# Fitting a nanobody to NikE

The target is the bacterial nickel import ATP-binding protein NikE.

Target sequence: MYLLELKGIFKSYRRGGLFGTRERISVLKDIHLGLEEGACVGLLGRSGCGKSTLGRIALNLEPPDAGQVFYQGRRLETLNREAYREYRRNAQVVFQNSQGATNPRLTAGEIIAEPILNFENPEKKALRRRVDELLERVGLASADAEKSPRQFSGGELQRICIARAIALSPRLIVLDEAVSSLDMLIQARIIDLLLELQRELKMTYLFISHDIRVLLKVSDRLVVMHDGRLVEQSLDMEAVDGFTHPMFTRLLEAILPPTPARVN

Starting nanobody, numbered sequentially along the chain: QVQLVESGGGVVQPGRSLRLSCAASGFLEDAFLSGWYRQAPGKQRELVASIKLLKGKTNYADSVKGRFTISRDNSKNTMYLQMNSLKPEDTAVYYCATNILVDGRIYIYWGQGTQVTVSS

Predicted complex (target, then binder):
């Protein structure tokens, strides 16, 4: 049984033409994707192929033009207000740009507390205790709760964003290029953190990236997107060497030119 | 150049145990998956067990679940297959394999194989 299932998803956007006509730009074309509970599903594709749009639809941040999204077998569009709020509690996101994803006027503690305050009404002492626990869980100190986003390195601020994302013990996290802006050493540390958290909290990940190296290491199965379509899907990582679609081959070639100095 | 060397094969009676080892050497930086495969006479090579190298998650063929355990020791670059409650049907040449991304290509490197024979 899937935690989340996308069936026949289409998405397009309108763009004004020179003559005022509606031009539709098709971004997603007949997407079928299931996220198994507790899995990390890697979604690979070039910039602009529709990856982020798929992530937003999975998060119910925008509706599809056609098709349906199911959460635990229930169609999202039919959820009453309480069930929809519970879905929102259980589906969270980590974005690539941690600076752009945080309010610079808030401290780290306030950033981490935001979802807790939106969904719960904790006593002040209990809230502080949860924030301290979340900071420790992502490898930061309680004293860091008082710092603003500008006082953190990019990797540290991404740890704050991760703490915020796990604050409500979600069932699903969409990781939208969540490590792509980080240098190689910091990237490895954040990946280790994400995998440890997934195991401990029994979470499902949709791990979106253009970096095949990352996805080969973190994924339980790999999905390749090109031009709004899923052109390869594996049942597990053992099957990835059987992928034949030309765009998968081109993605591999584009990442690693034949030079011995390029080892990541 | 990656090299894989299996050891620990042999002839055993049904119900006994063996432990296979796979020592890896060479450039392993972008290895992401390792596993054990087997090939019985007249049959195709099949996956027995695998382990994702970063996250440690394992996968087993249905025929060996509960009897076989894959593990690894990163300090020695060695992968193991503990085979308990062996059956005649487990008789095969066992190969270790590692999937590595090298210079924009995914390679599977194979060991030479070690024979396991289960007979009375």
């Amino acid at each position: 049984m899937y935690l989340l299932e996308l069936k026949g998803i289409f998405k397009s956007y309108r763009r004004g033409g020179l003559f005022g006509t509606r031009e539709r730009i098709s971004v997603l074309k007949d997407i079928h994707l299931g996220l198994e509970e507790g899995a990390c599903v890697g979604l690979l594709g070039r910039s602009g192929c529709g990856k982020s749009t798929l992530g937003r639809i999975a998060l119910n941040l925008e509706p599809p033009d056609a098709g349906q999204v199911f959460y635990q077998g229930r169609r999202l569009e039919t959820l009453n207000r309480e069930a929809y709020r519970e879905y929102r509690r259980n589906a969270q996101v980590v974005f690539q740009n941690s600076q752009g994803a945080t309010n610079p006027r808030l401290t780290a503690g306030e950033i981490i507390a935001e979802p807790i305050l939106n969904f719960e009404n904790p006593e002040k002492k209990a809230l502080r205790r949860r924030v301290d626990e979340l900071l420790e869980r992502v490898g930061l100190a309680s004293a860091d709760a008082e710092k603003s986003p500008r006082q953190f390195s990019g990797g540290e601020l991404q740890r704050i964003c991760i703490a915020r994302a796990i604050a409500l013990s979600p069932r699903l996290i969409v990781l939208d290029e969540a490590v792509s802006s980080l240098d190689m050493l910091i990237q490895a540390r954040i990946i280790d953190l994400l995998l440890e958290l997934q195991r401990e909290l029994k979470m499902t990940y949709l791990f979106i990236s253009h970096d095949i190296r990352v996805l080969l290491k973190v994924s339980d199965r790999l999905v390749v997107m090109h031009d709004g379509r899923l052109v390869e899907q594996s049942l597990d990582m053992e099957a990835v060497d059987g992928f034949t679609h030309p765009m998968f081959t081109r993605l591999l070639e584009a990442i690693l030119p034949p030079t011995p100095a390029r080892v990541n | 150049q990656v090299q894989l060397v299996e050891s620990g094969g042999g002839v055993v009676q049904p119900g006994r145990s063996l432990r296979l080892s796979c020592a890896a050497s060479g450039f392993l930086e972008d290895a992401f998956l390792s596993g054990w495969y087997r090939q019985a006479p007249g049959k195709q090579r099949e996956l027995v067990a695998s382990i994702k190298l970063l996250k440690g998650k394992t996968n087993y063929a249905d025929s060996v679940k509960g009897r076989f355990t894959i593990s690894r020791d990163n300090s020695k670059n060695t992968m193991y297959l503990q085979m308990n409650s062996l059956k005649p049907e487990d008789t095969a040449v066992y190969y270790c394999a590692t999937n590595i991304l090298v210079d924009g290509r995914i390679y599977i490197y194979w060991g030479q194989g070690t024979q396991v024979t289960v007979s009375s």

All structures here are computer-generated, and every effect on binding is predicted from them rather than measured.

## CDR3 and CDR1 around NikE's L216 and V240

The first design makes two changes in the nanobody's CDR3, L101->Y + I108->L. L101 rests against the target's helical residues R213 and L216, while I108 only grazes target D241. Our model estimates that the pair boosts binding, so this becomes the working design.

Y101 keeps both helix contacts and adds target I212, and L108 settles against target V240 and D241. The whole pose shifts, bringing the binder's F32 and L33 onto target F243 and taking its L47 and S50 off target E238. Broader hydrophobic contact may explain the gain, but neither change can claim it alone.

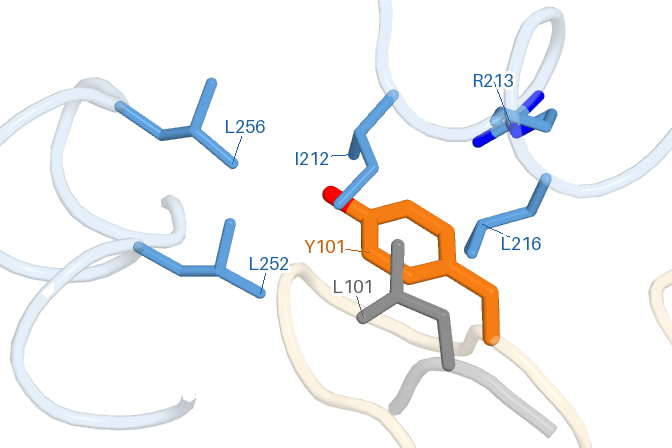
L101->Y beside target I212, R213 and L216, with the old side chain gray, the new one orange and the target's residues blue. In every panel, a dashed line is a polar contact in that particular model; the description keeps to bonds found in a majority of the models.

Next comes N99->D, also in CDR3. N99 lies against target V240 and hydrogen-bonds to its backbone. The short version: likely much worse binding, so N99 stays.

The model finds no reliable pose for this variant. Aspartate is about the size of asparagine, but its side chain cannot donate a hydrogen bond, and its charge may be costly to bury beside a valine.

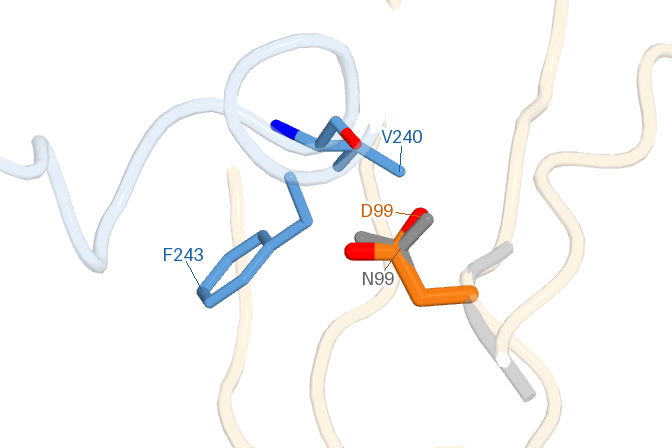
N99->D laid onto the working design's pose, near target V240 and F243.

L33->Y + G104->N changes CDR1 and CDR3 together. L33 sits against the target's loop residues E238, V240 and F243, and G104 just brushes target T259. Put simply, the pair is predicted to make the binder stick far less tightly, and it is dropped.

Y33 hydrogen-bonds to the backbone of target M237 and E238, and N104 bonds to target P257 and T259. Although the binder's K52 and A97 lose some packing, the contacts do not readily explain so large a decline. New hydrogen bonds need not help, since they replace bonds to water.

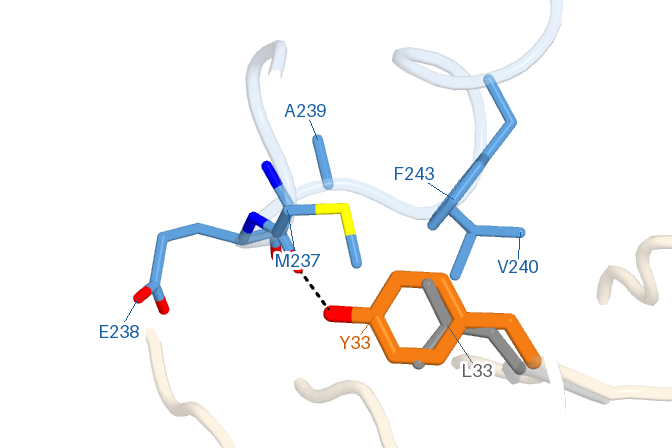
L33->Y against target M237, E238, A239, V240 and F243.

I106->M alters a CDR3 residue that touches both L216 and F243 of the target. Our model estimates that it sharply diminishes binding, and I106 is kept.

No dependable pose emerges. Both side chains are hydrophobic, so shape may be the issue: flexible methionine could fill this space less well than branched isoleucine.

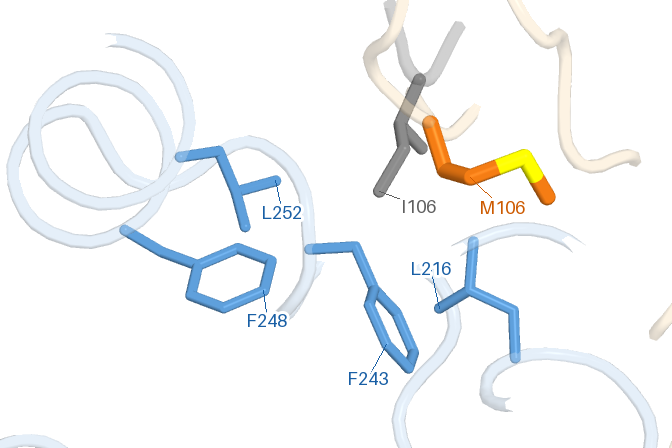
I106->M overlaid on the working design's pose, with target L216, F243, F248 and L252.

In N59->Y + Y101->Q, the CDR2 asparagine starts out against target E238, and the CDR3 tyrosine against target I212, R213 and L216. In short, binding is likely much worse, and neither change is kept.

The model cannot place this variant with confidence. Trading a broad aromatic ring for a polar amide could weaken packing on the helix, though this design alone cannot separate the two changes.

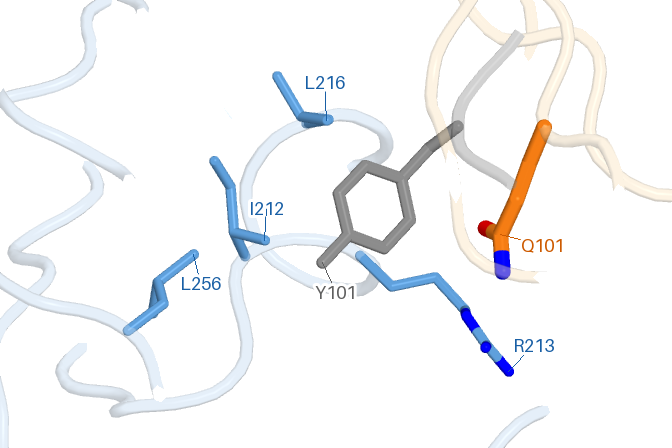
Y101->Q laid onto the working design's pose, beside target I212, R213 and L216.

## CDR2 and CDR1 along NikE's L216 to D220

K55->E + D103->A alters two charged residues. In CDR2, K55 lies along target L195 and V218, hydrogen-bonds to the V218 backbone and forms a salt bridge with target D220. In CDR3, D103 pairs with target R262. Put simply, the binder is expected to hold on far less tightly, so the working design stands.

There is no trustworthy pose to inspect. Glutamate would probably be repelled by target D220, and alanine cannot form a salt bridge, so either change could contribute.

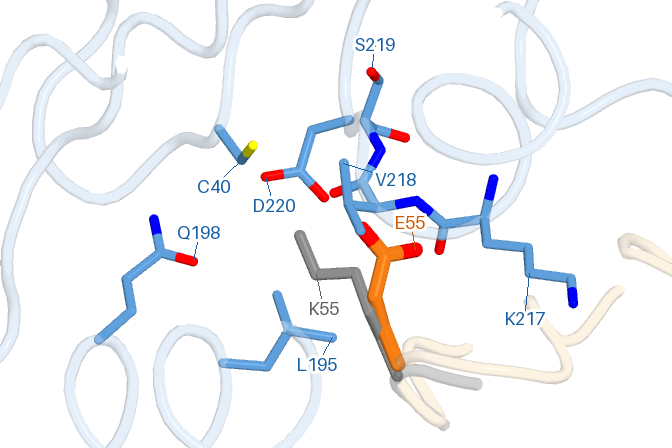
K55->E superimposed on the working design's pose, near target L195, V218 and D220.

The next design is F32->M + L108->A. F32 in CDR1 contacts target L216, K217 and F243, while L108 in CDR3 covers target V240 and D241. Our model estimates a large loss of binding, and both changes are set aside.

The variant's placement is uncertain. Both changes remove hydrophobic bulk, and the phenylalanine ring may be well suited to spanning the target's helix and loop, but their shares of the loss are unknown.

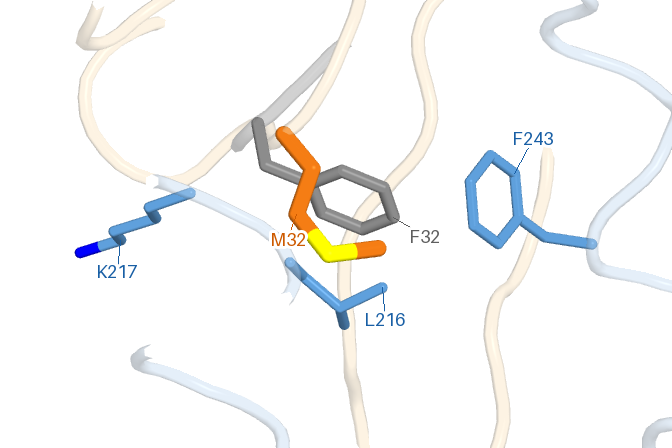
F32->M laid onto the working design's pose, with target L216, K217 and F243.

K55->F acts alone on the lysine that touches target L195, V218 and D220. The short version: likely worse binding, so K55 remains.

F55 leans on target D192 and L195, but the salt bridge and backbone hydrogen bond are gone. The binder's K52 also loses its bond to the backbone of target D220. Lysine seems to suit this spot because it offers both a hydrocarbon stem for packing and a positive tip for polar partners.

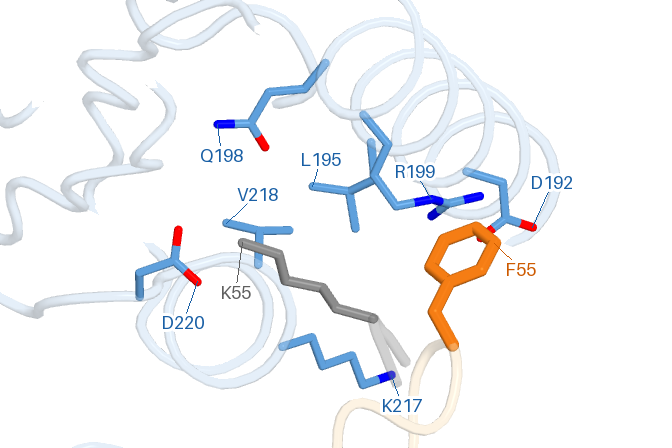
K55->F among target D192, L195, V218 and D220.

G35->Y + K52->F introduces two aromatic rings. G35 in CDR1 hardly reaches target V240. K52 in CDR2 bonds to the backbone of target S219 and D220, pairs with the D220 charge and rests on target M237. Put simply, the predicted grip is looser, and the pair is not carried forward.

Y35 meets target V240, and F52 meets target M237 and E238. However, the lysine's polar contacts disappear, as do the hydrogen bonds from the binder's framework residue Y37 to target D241. The added packing may not repay those losses.

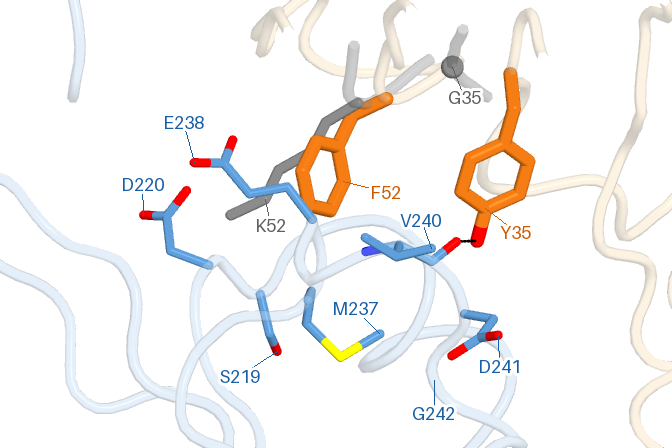
G35->Y + K52->F near target S219, D220, M237, E238, V240 and D241.

## The edge of CDR3 and NikE's R213 and K217

Y107->R changes a CDR3 residue with no consistent contact with the target. Our model estimates that it improves binding, and this becomes the working design.

R107 has no lasting partner on the target either. Elsewhere, the binder's N99 gains contact with target F243, while its K52 and K57 lose polar links to target D220. These contacts do not explain the gain, which might reflect an indirect effect on loop shape or overall charge.

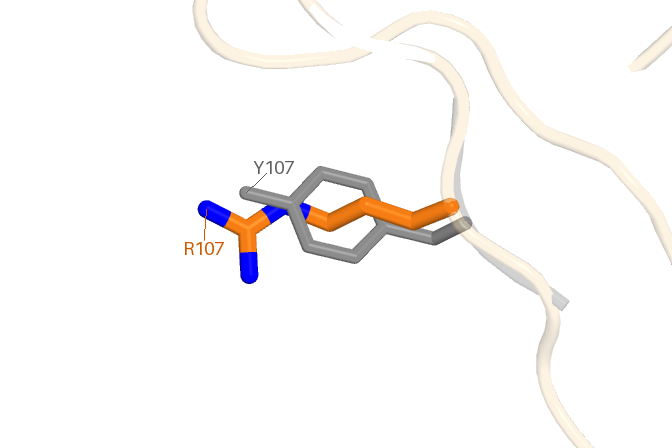
Y107->R, with no target residue close enough to draw.

D30->G + L54->I involves CDR1 and CDR2. D30 forms salt bridges with target R213 and K217, and L54 nestles against target L195 and K217. In brief, binding is likely worse, so both original residues stay.

G30 makes no stable contact, and I54 keeps target K217 but loses L195. The binder's F32 also slips off target K217. Removing the acidic partner of two basic residues is a plausible cause, though the reduced packing may matter too.

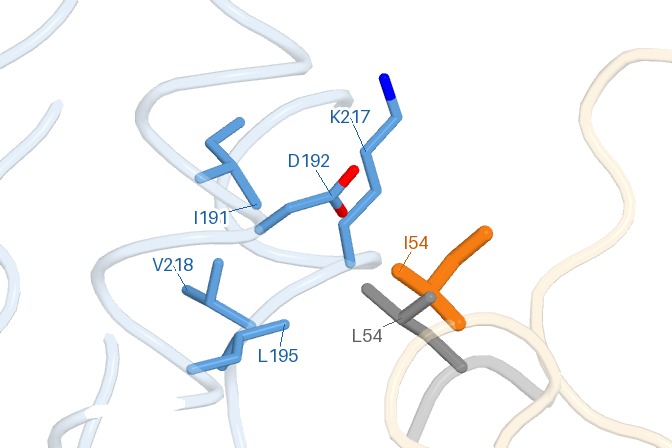
L54->I beside target I191, L195, K217 and V218.

## NikE's E238 to T244 loop and the interface rim

L33->I + L108->I swaps two leucines for their isomer, returning position 108 to its starting residue. In the working design, L33 touches target E238, V240 and F243, and L108 now touches only target D241. Put simply, the pair is predicted to make the binder stick more tightly, and both changes join the working design.

I33 trades target F243 for A239, while I108 reaches target V240, D241 and T244. The binder's L47 and I106 gain packing too, although its N99 loses some and its D103 loses a salt bridge. Isoleucine branches nearer the backbone and may fit this loop better in the present pose. Position 108 has changed in both directions within favorable pairs, so its own preference is unresolved.

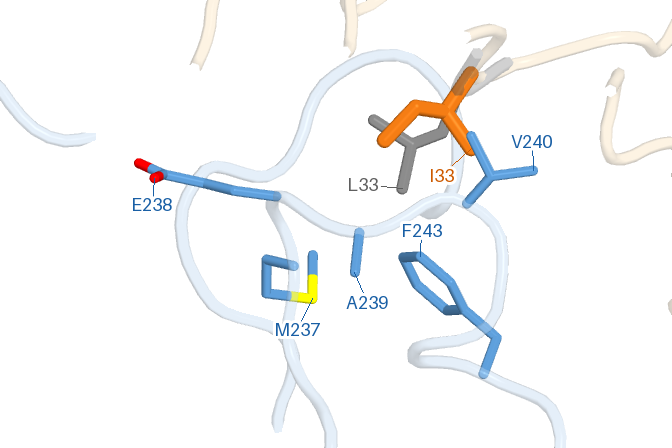
L33->I against target E238, A239, V240 and F243.

R107->Y restores the starting tyrosine where the arginine has no regular target contact. Our model estimates that this greatly diminishes binding, so R107 stays.

Y107 also finds no steady partner, but the binder's D30 loses its salt bridges to target R213 and K217. Both comparisons at position 107 favor arginine, apparently through an indirect effect whose mechanism is unclear.

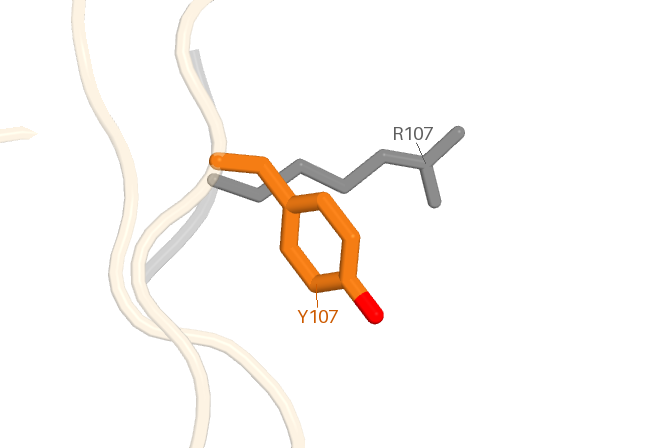
R107->Y, with no target residue near enough to be shown.

N59->Y now appears on its own, at the CDR2 position that rests against target E238. The short version: likely no real change in binding, and the working design keeps N59.

Y59 touches the same glutamate, and salt bridges elsewhere are both gained and lost. This tolerance suggests that Y101->Q drove the decline in the earlier pairing, although the surrounding sequence has since changed.

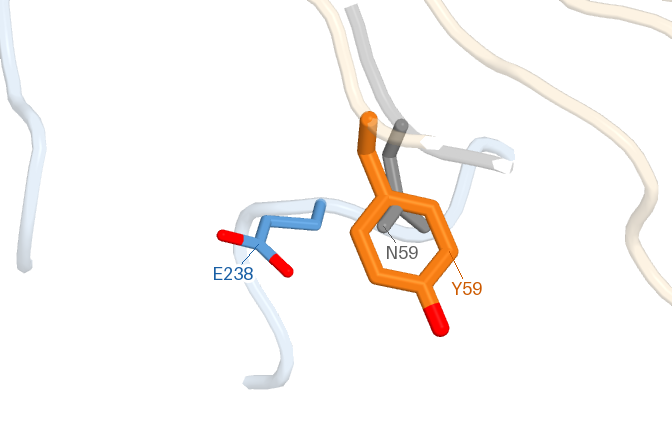
N59->Y next to target E238.

## The interface as a whole

The best design overall carries L33->I + L101->Y + Y107->R and is predicted to bind far better than the starting nanobody, with a confidently modelled interface.

Final sequence: QVQLVESGGGVVQPGRSLRLSCAASGFLEDAFISGWYRQAPGKQRELVASIKLLKGKTNYADSVKGRFTISRDNSKNTMYLQMNSLKPEDTAVYYCATNIYVDGRIRIYWGQGTQVTVSS

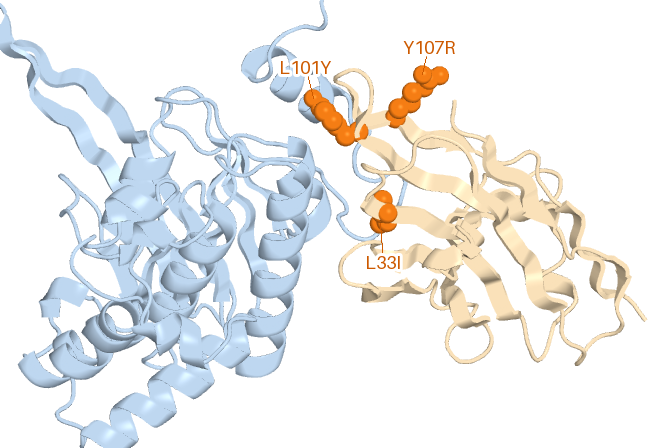
The final complex, with NikE pale blue, the nanobody pale orange and the side chains that differ from the start as orange spheres.

The predictions favor a hydrophobic surface spanning NikE's helix around L216 and its loop around V240. On the binder, this means aromatic F32 and Y101 against the helix, branched I106 between helix and loop, and aliphatic side chains at 33 and 108 along the loop. Of these positions, only 106 is tested alone.

Around that surface, they favor matched polar partners. The binder's acidic D30 faces target R213 and K217, its basic K55 faces target D220, and its neutral N99 and Y37 hydrogen-bond to the loop's backbone. Arginine is preferred to tyrosine at binder position 107 despite having no steady contact, while position 59 accepts asparagine or tyrosine.

The predictions argue against aspartate at 99, methionine at 106 and loss of the lysine at 55. With less certainty, because the changes come in pairs, they also discourage removing the acid at 30, shrinking the hydrophobic residues and adding large rings at 33, 35 or 52.